Student: What surface of the target does the binder cover?

Tutor: The target is a MarR family transcriptional regulator. The binder, an 81-residue helical minibinder, lies across a pair of its strands, the neighboring loops and part of a helix. All structures and outcomes here are computed, not measured, with each effect on binding judged from a modelled interface.

Student: This is the target sequence: MTTNEASKQVARYYHVWRETNRIYSDWAKKHDISYNALLILYSLWNAKHYCTQKMICDQWMLPKQTVNTILKEFEKKELVFFGSTPYDHRKRGIRLTDAGIAYAQDVIPKLMELETQAMEKMGKDRADALIENTALFIDYFKEGMNHE

And this is the starting binder: LRRLAARLTSKYRKRDLTVGQVAEAILADLRAEGHPDLAEAVRRAYERFAARNGSGSTTRKAKNDFLFAFDVAVDEFEESQ

Predicted complex (target, then binder):
Amino acid sequence: MTTNEASKQVARYYHVWRETNRIYSDWAKKHDISYNALLILYSLWNAKHYCTQKMICDQWMLPKQTVNTILKEFEKKELVFFGSTPYDHRKRGIRLTDAGIAYAQDVIPKLMELETQAMEKMGKDRADALIENTALFIDYFKEGMNHE
Amino acid sequence: LRRLAARLTSKYRKRDLTVGQVAEAILADLRAEGHPDLAEAVRRAYERFAARNGSGSTTRKAKNDFLFAFDVAVDEFEESQ
Repeated sequence: MTTNEASKQVARYYHVWRETNRIYSDWAKKHDISYNALLILYSLWNAKHYCTQKMICDQWMLPKQTVNTILKEFEKKELVFFGSTPYDHRKRGIRLTDAGIAYAQDVIPKLMELETQAMEKMGKDRADALIENTALFIDYFKEGMNHE
Repeated sequence: LRRLAARLTSKYRKRDLTVGQVAEAILADLRAEGHPDLAEAVRRAYERFAARNGSGSTTRKAKNDFLFAFDVAVDEFEESQ
């Protein structure tokens, strides 16, 4: 592949990536929440026991201030509550309230269903190829960055 | 059991009760609704909580901390089934 051909493939890759992000942004807009609020809600819905602010920040590469602001808004709306974790009382955990579960129920499960249905239509081979080839591009990109 | 825990948390979160009174009310509710094994797991979680924090506080922070421990205990019980 020539350098010129490679540059065109990078442009195509980023176009597809932007279209993917638009799907999630549009879903958030449909439900009258910000994109970042959708991500935080997604984490809270899928947490095994609880989230911490650090876990949410790390999962989505979001600034602490951004996550804290949204969590305070959720708390004000009584969608979440905070508490010390039972095995390390110095850690602050975050969980959905009854109202928070009802709210997330209308937003997150349907989004996850649409994601799953799209992946099912891809089929195993195409889904594996998408994931594996994307991971390979990331590895080569990181490799090049390390030699700078 | 997630919705059950969330409902009971919401029921008692803002009540003017001590942590100990909230715990006893939750245990009574769980037993009355036919959840004796869950009630025993929650009782054990409450005993661990009270050993570290006491049971006499009426502050929002203390009650939230107990209710968080309660929610986690329910999750852990469900996973063990």

Each design is built on and compared with the incumbent, the best so far. Is the pair Ala6Gly and Asn64Asp bad news for binding?

Tutor: Yes, predicted binding is weaker. In the incumbent, Ala6 in helix 1 rests against target Asp98, while Asn64 in helix 4 only grazes target Phe81, Phe82 and Gly83. The variant cannot be placed reliably. Glycine removes a methyl group and tends to loosen helices, but this design cannot separate the two mutations.

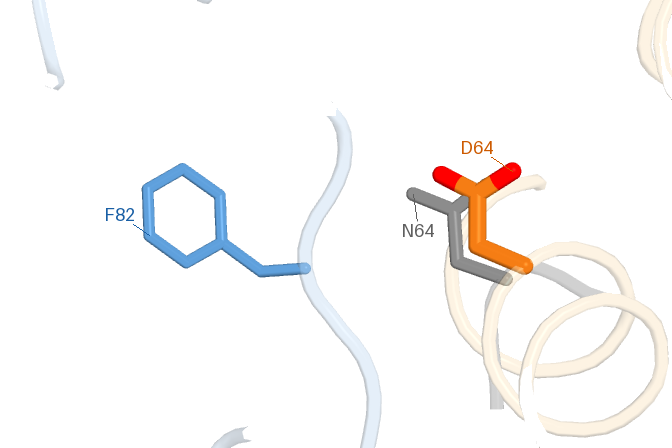
Asn64Asp beside target Phe82, with the old side chain in gray, the new one in orange and the target in blue. These views use one predicted model apiece and draw its polar contacts as dashes; the discussion ignores those that don't recur across predictions.

Student: Is Asp65Tyr predicted to strengthen or weaken binding?

Tutor: To weaken it greatly. Binder Asp65, in helix 4, hydrogen-bonds to the backbone of target Ser84, and with tyrosine no dependable binding mode emerges. A bulky ring probably cannot reproduce that short polar link.

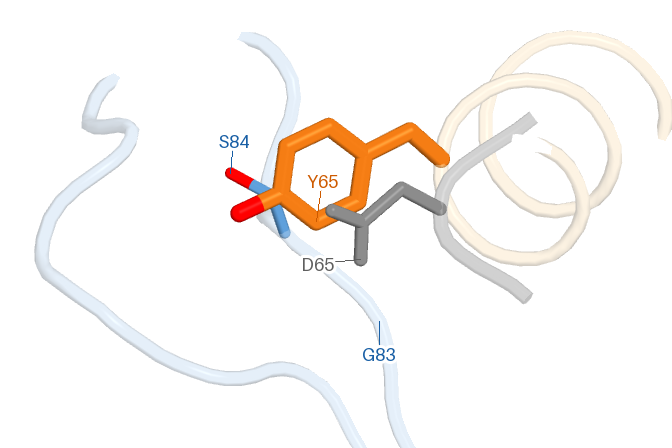
Asp65Tyr with target Gly83 and Ser84.

Student: Claim: Glu76Asp makes a better binder than the incumbent. Agree or disagree?

Tutor: Disagree; it is predicted to bind worse. Binder Glu76, in helix 4, lies against target Tyr87 and hydrogen-bonds to it. Aspartate, one carbon shorter, apparently cannot reach, and merely brushes target His49. A new salt bridge between binder Glu79 and target Lys48 does not make up the difference.

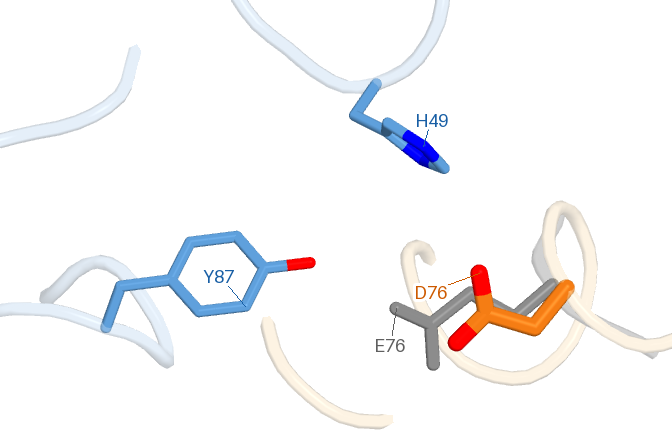
Glu76Asp with target His49 and Tyr87.

Student: True or false: Asn64Asp alone changes binding very little.

Tutor: True, as computed, so the incumbent stays. Either side chain only skims target Phe81, Phe82 and Gly83. That points to Ala6Gly as the likely problem in the earlier pair, although the two mutations could also interact.

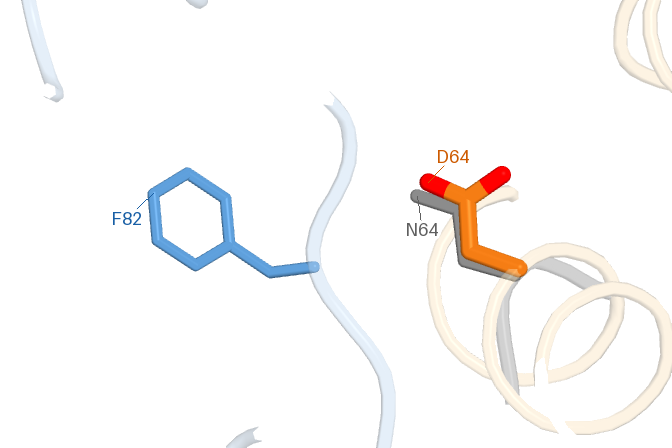
Asn64Asp next to target Phe82.

Student: Are Arg52Tyr and Asp65Gln together bad news for binding?

Tutor: Yes, predicted binding falls sharply, and the variant has no trustworthy placement. Binder Arg52, in helix 3, has only glancing contact with target Pro86 and His89, whereas Asp65 holds the backbone of target Ser84. Both designs that replace Asp65 fare very poorly, so I suspect that loss, without being able to clear Arg52Tyr.

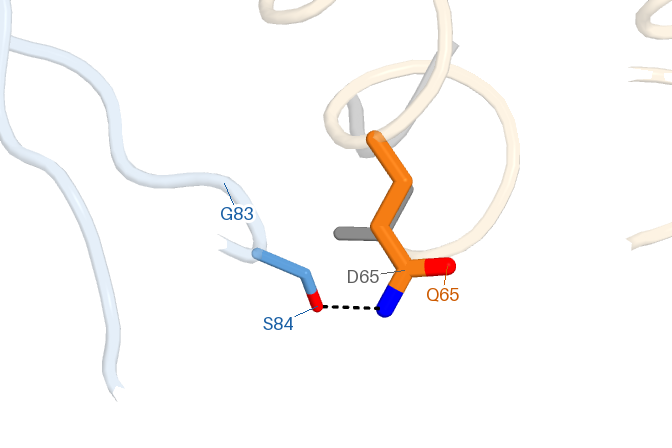
Asp65Gln with target Gly83 and Ser84.

Student: Should we expect Val72Pro to strengthen or weaken binding?

Tutor: The prediction is much weaker binding. Binder Val72 sits against target Pro86, and with proline the binder's position becomes uncertain. Proline lacks the backbone amide hydrogen a helix relies on, so it plausibly distorts helix 4, which supplies much of the interface.

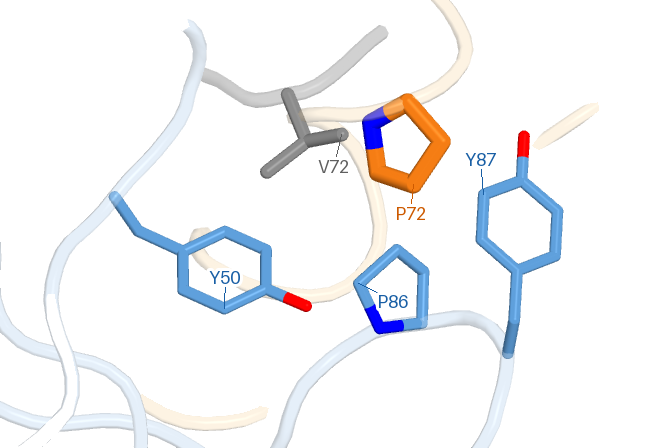
Val72Pro, laid onto the earlier design's pose, with target Tyr50, Pro86 and Tyr87.

Student: Claim: Arg2His with Glu79Asp beats the incumbent. Do you agree?

Tutor: No, modelled binding is worse. Binder Arg2, in helix 1, hydrogen-bonds to the backbone of target Trp45 and leans on Ile101, close to the target's like-charged Arg95. Histidine keeps the Ile101 contact but bonds to Arg95 instead. In helix 4, Glu79 hardly meets target Lys48 and His49, while Asp79 forms a salt bridge with the first and a hydrogen bond with the second. These contacts look favorable, so they do not explain the decline.

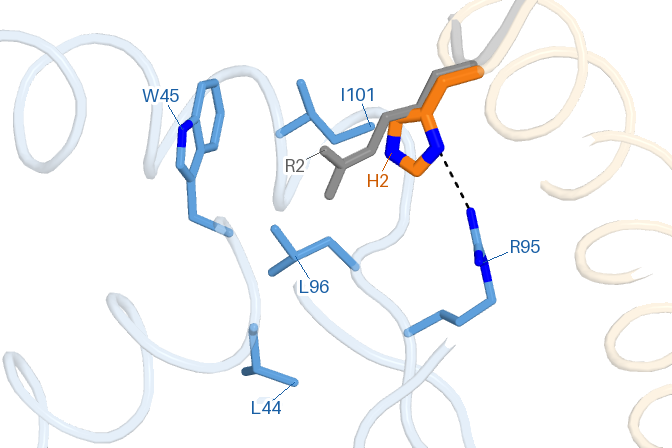
Arg2His among target Leu44, Trp45, Arg95, Leu96 and Ile101.

Student: True or false: Phe68Met makes little difference to binding.

Tutor: False; predicted binding improves, and this becomes the incumbent. Binder Phe68, in helix 4, covers target Tyr50, Phe81, Gly83, Thr85, Gly93, Ile94 and Arg95. Methionine keeps all but Tyr50 and Thr85, and its flexible, nonpolar chain may settle over the strand glycines more comfortably than a rigid ring.

In helix 1, Arg2 now nestles against target Trp45 and Ser10 bonds to the backbone of target Asp98. Binder Arg3 trades its salt bridge with Asp98 for a hydrogen bond to target Gln105.

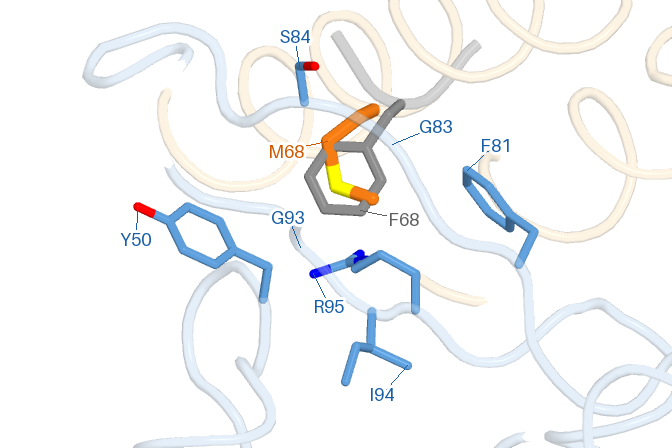
Phe68Met with target Tyr50, Phe81, Gly83, Ser84, Gly93, Ile94 and Arg95.

Student: Is Arg7Glu bad news for binding?

Tutor: Yes, it is expected to bind less well. Binder Arg7, in helix 1, only just reaches target Asp98. Glutamate puts a negative charge near that carboxylate, which suggests repulsion, and binder Arg3 also loses its contact with target Ile101.

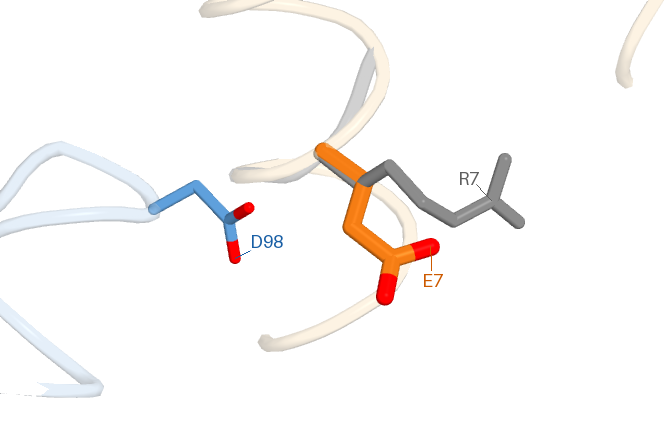
Arg7Glu beside target Asp98.

Student: Does Asp71Pro strengthen or weaken predicted binding?

Tutor: It weakens it. Binder Asp71 lies against target Arg95 and forms a salt bridge with it, whereas proline scarcely touches Arg95 or nearby His49. Other contacts rearrange: binder Leu67 gains a backbone hydrogen bond to Arg95, Met68 meets target Tyr50 and Val72 meets His49, but Arg2 lets go of target Leu44 and Trp45. Strain in helix 4 may add to the cost of the lost contacts.

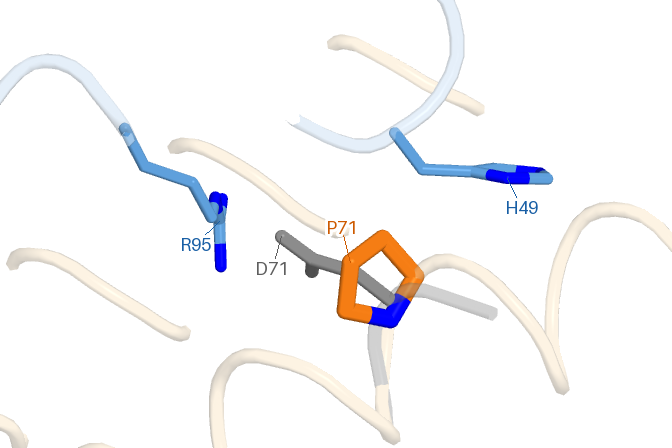
Asp71Pro, with the old binder laid onto the new pose, near target His49 and Arg95.

Student: Claim: Ser10Asp with Leu67Phe binds better than the incumbent. Agree or disagree?

Tutor: Agree, according to the prediction, and both are carried forward. Binder Asp10 keeps serine's hydrogen bond to the backbone of target Asp98 and now presses against that residue, despite their shared charge. In helix 4, Phe67 meets target Phe81 as leucine does, perhaps benefiting from pairing two aromatic rings. Binder Met68 picks up target Tyr50, while binder Thr9 leaves Phe81. Neither mutation can take the credit alone.

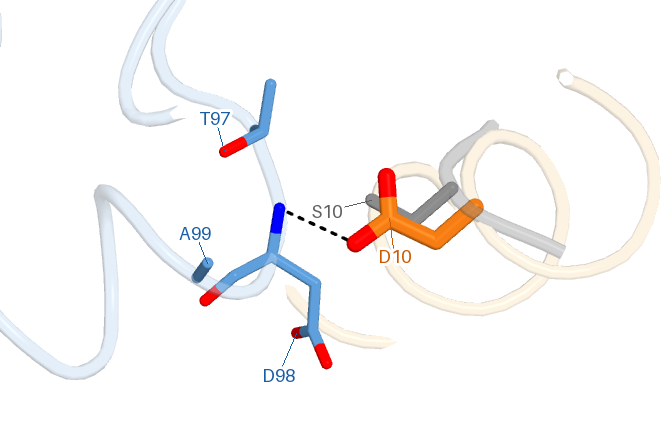
Ser10Asp with target Thr97, Asp98 and Ala99.

Student: True or false: Asn64Tyr with Asp71Leu leaves binding nearly unchanged.

Tutor: True in the model, and neither is kept. Binder Asn64 by now rests on target Phe81, and so does tyrosine. Leu71 gives up the salt bridge but touches both target Arg95 and Phe81. Binder Arg7 gains contact with target Asp98, and Arg60 pairs with target Glu75. Against that, binder Arg2 loses its bond to target Trp45, Asp10 its packing against Asp98, and Arg13 its contact with Phe81. The gains and losses may cancel.

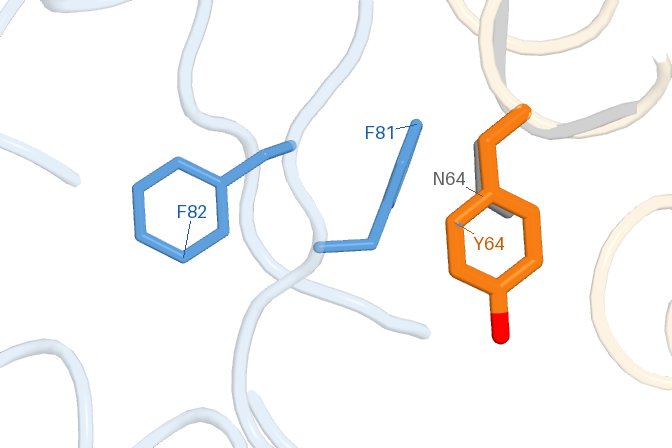
Asn64Tyr with target Phe81 and Phe82.

Student: Is Asp71Glu bad news for binding?

Tutor: No, it is good news for predicted binding, and this is the new incumbent. Binder Glu71 keeps the packing and salt bridge with target Arg95 and also reaches target Phe81, although binder Glu76 no longer lies against target Tyr87. The extra carbon seems to provide the contact leucine offers without sacrificing the charge.

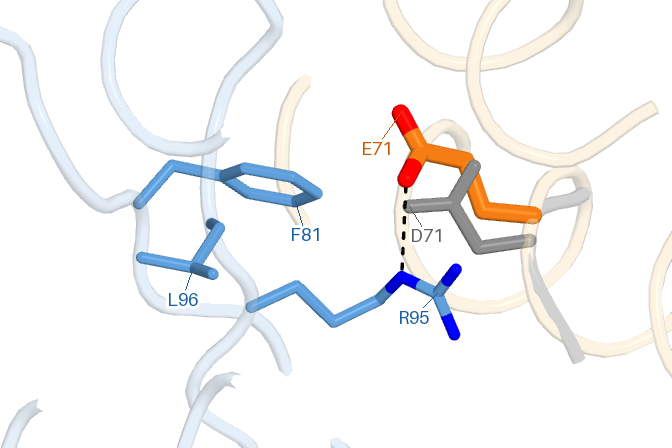
Asp71Glu with target Phe81, Arg95 and Leu96.

Student: Is Lys61Gln predicted to strengthen or weaken binding?

Tutor: Neither; predicted binding stays about the same, and lysine remains. Binder Lys61, in helix 4, grazes target Ser84, and glutamine makes similarly faint contact with target Phe82, Gly83 and Arg92. There appears to be little at stake.

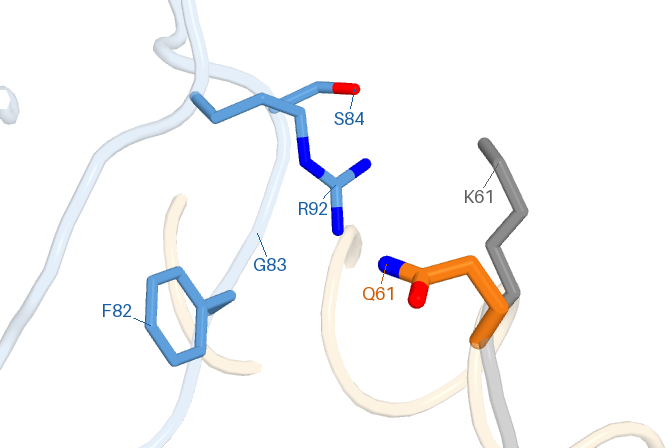
Lys61Gln with target Phe82, Gly83, Ser84 and Arg92.

Student: Claim: Met68Arg improves on the incumbent. Agree or disagree?

Tutor: Disagree; computed binding is far worse. Binder Met68 sits among target Tyr50, Phe81, Gly83, Gly93, Ile94 and Arg95, and the arginine variant finds no convincing fit. It would probably bury a positive charge in a largely nonpolar patch, right beside the positive Arg95.

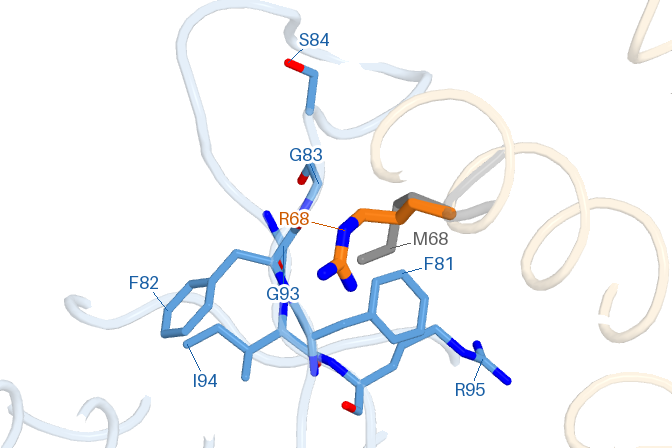
Met68Arg, laid onto the earlier design's pose, with target residues including Phe81, Gly83, Gly93, Ile94 and Arg95.

Student: True or false: Arg2Lys has little effect on binding.

Tutor: True, by prediction, so the incumbent stands. Lysine still touches target Ile101 and stays near target Arg95, but drops the hydrogen bond to the backbone of target Trp45. That bond therefore looks dispensable, and its loss alone is unlikely to explain the earlier design containing Arg2His.

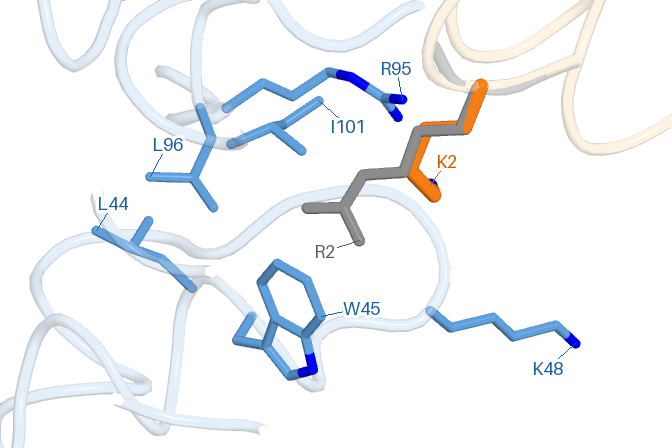
Arg2Lys among target Leu44, Trp45, Lys48, Arg95, Leu96 and Ile101.

Student: Is Arg3His bad news for binding?

Tutor: Neither good nor bad; modelled binding is about level, and the mutation is not adopted. In this incumbent, Arg3 again has a salt bridge to target Asp98 and rests on target Ile101. Histidine only brushes those residues and target Gln105. The contacts do not explain why this costs so little, though exposed salt bridges are often worth less than they appear.

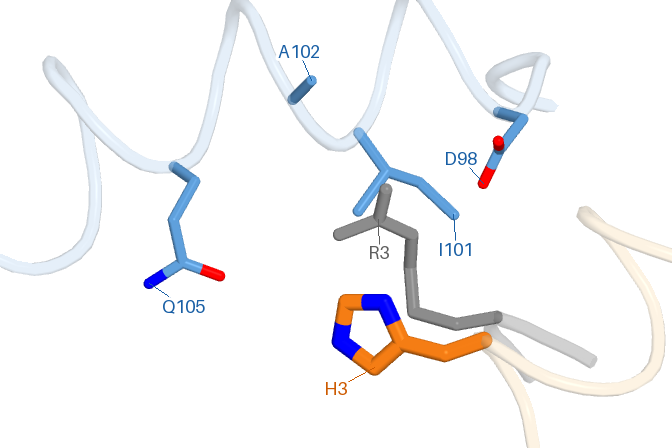
Arg3His with target Asp98, Ile101, Ala102 and Gln105.

Student: Would Lys61Glu strengthen or weaken binding?

Tutor: Neither, in the prediction, and the incumbent is unchanged. Lysine's light touch on target Ser84 gives way to no lasting contact. Positive, neutral and negative side chains all fare alike at binder position 61, as befits the fringe of an interface.

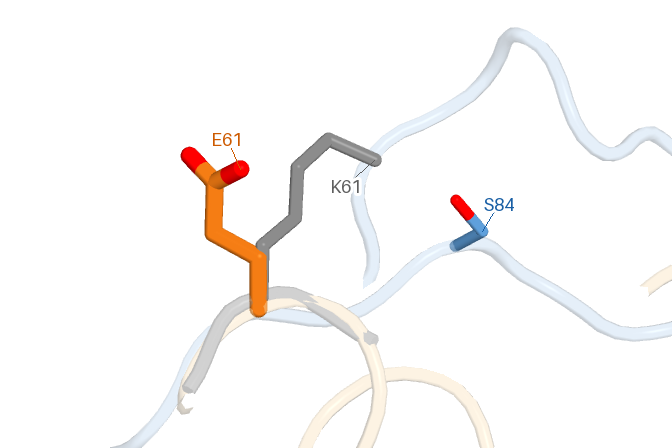
Lys61Glu near target Ser84.

Student: Which design is best overall?

Tutor: The one carrying Ser10Asp, Leu67Phe, Phe68Met and Asp71Glu. It is predicted to bind far better than the start, and its interface is modelled with confidence. Its sequence is: LRRLAARLTDKYRKRDLTVGQVAEAILADLRAEGHPDLAEAVRRAYERFAARNGSGSTTRKAKNDFFMAFEVAVDEFEESQ

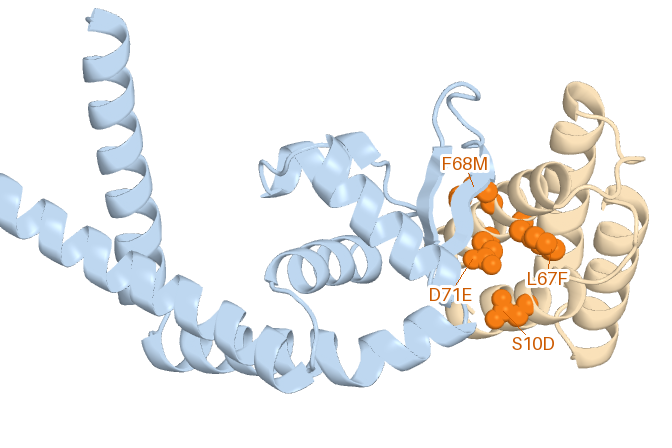
The whole final complex, with the target in pale blue, the binder in pale orange and the side chains that differ from the start as orange spheres.

Student: What does this target want from a binder?

Tutor: The predictions favor an unbroken helix 4 laid across the target's strands. At binder position 68 they prefer flexible, nonpolar methionine, and at 71 a glutamate, long enough to touch target Phe81 while pairing with target Arg95, which binder Asp75 also engages. They favor keeping short, polar Asp65 for target Ser84, Val72 against target Pro86, and the reach of Glu76 toward target Tyr87.

Helix 1 covers target Asp98 and Ile101. There, Ala6 seems worth keeping, and Asp10 is favored together with Phe67 on helix 4. Binder position 61 is tolerant, as are position 2 to lysine and position 3 to histidine. The predictions argue against proline at binder positions 71 and 72, arginine at 68, glutamate at 7, a shorter acid at 76 and a bulky replacement for Asp65.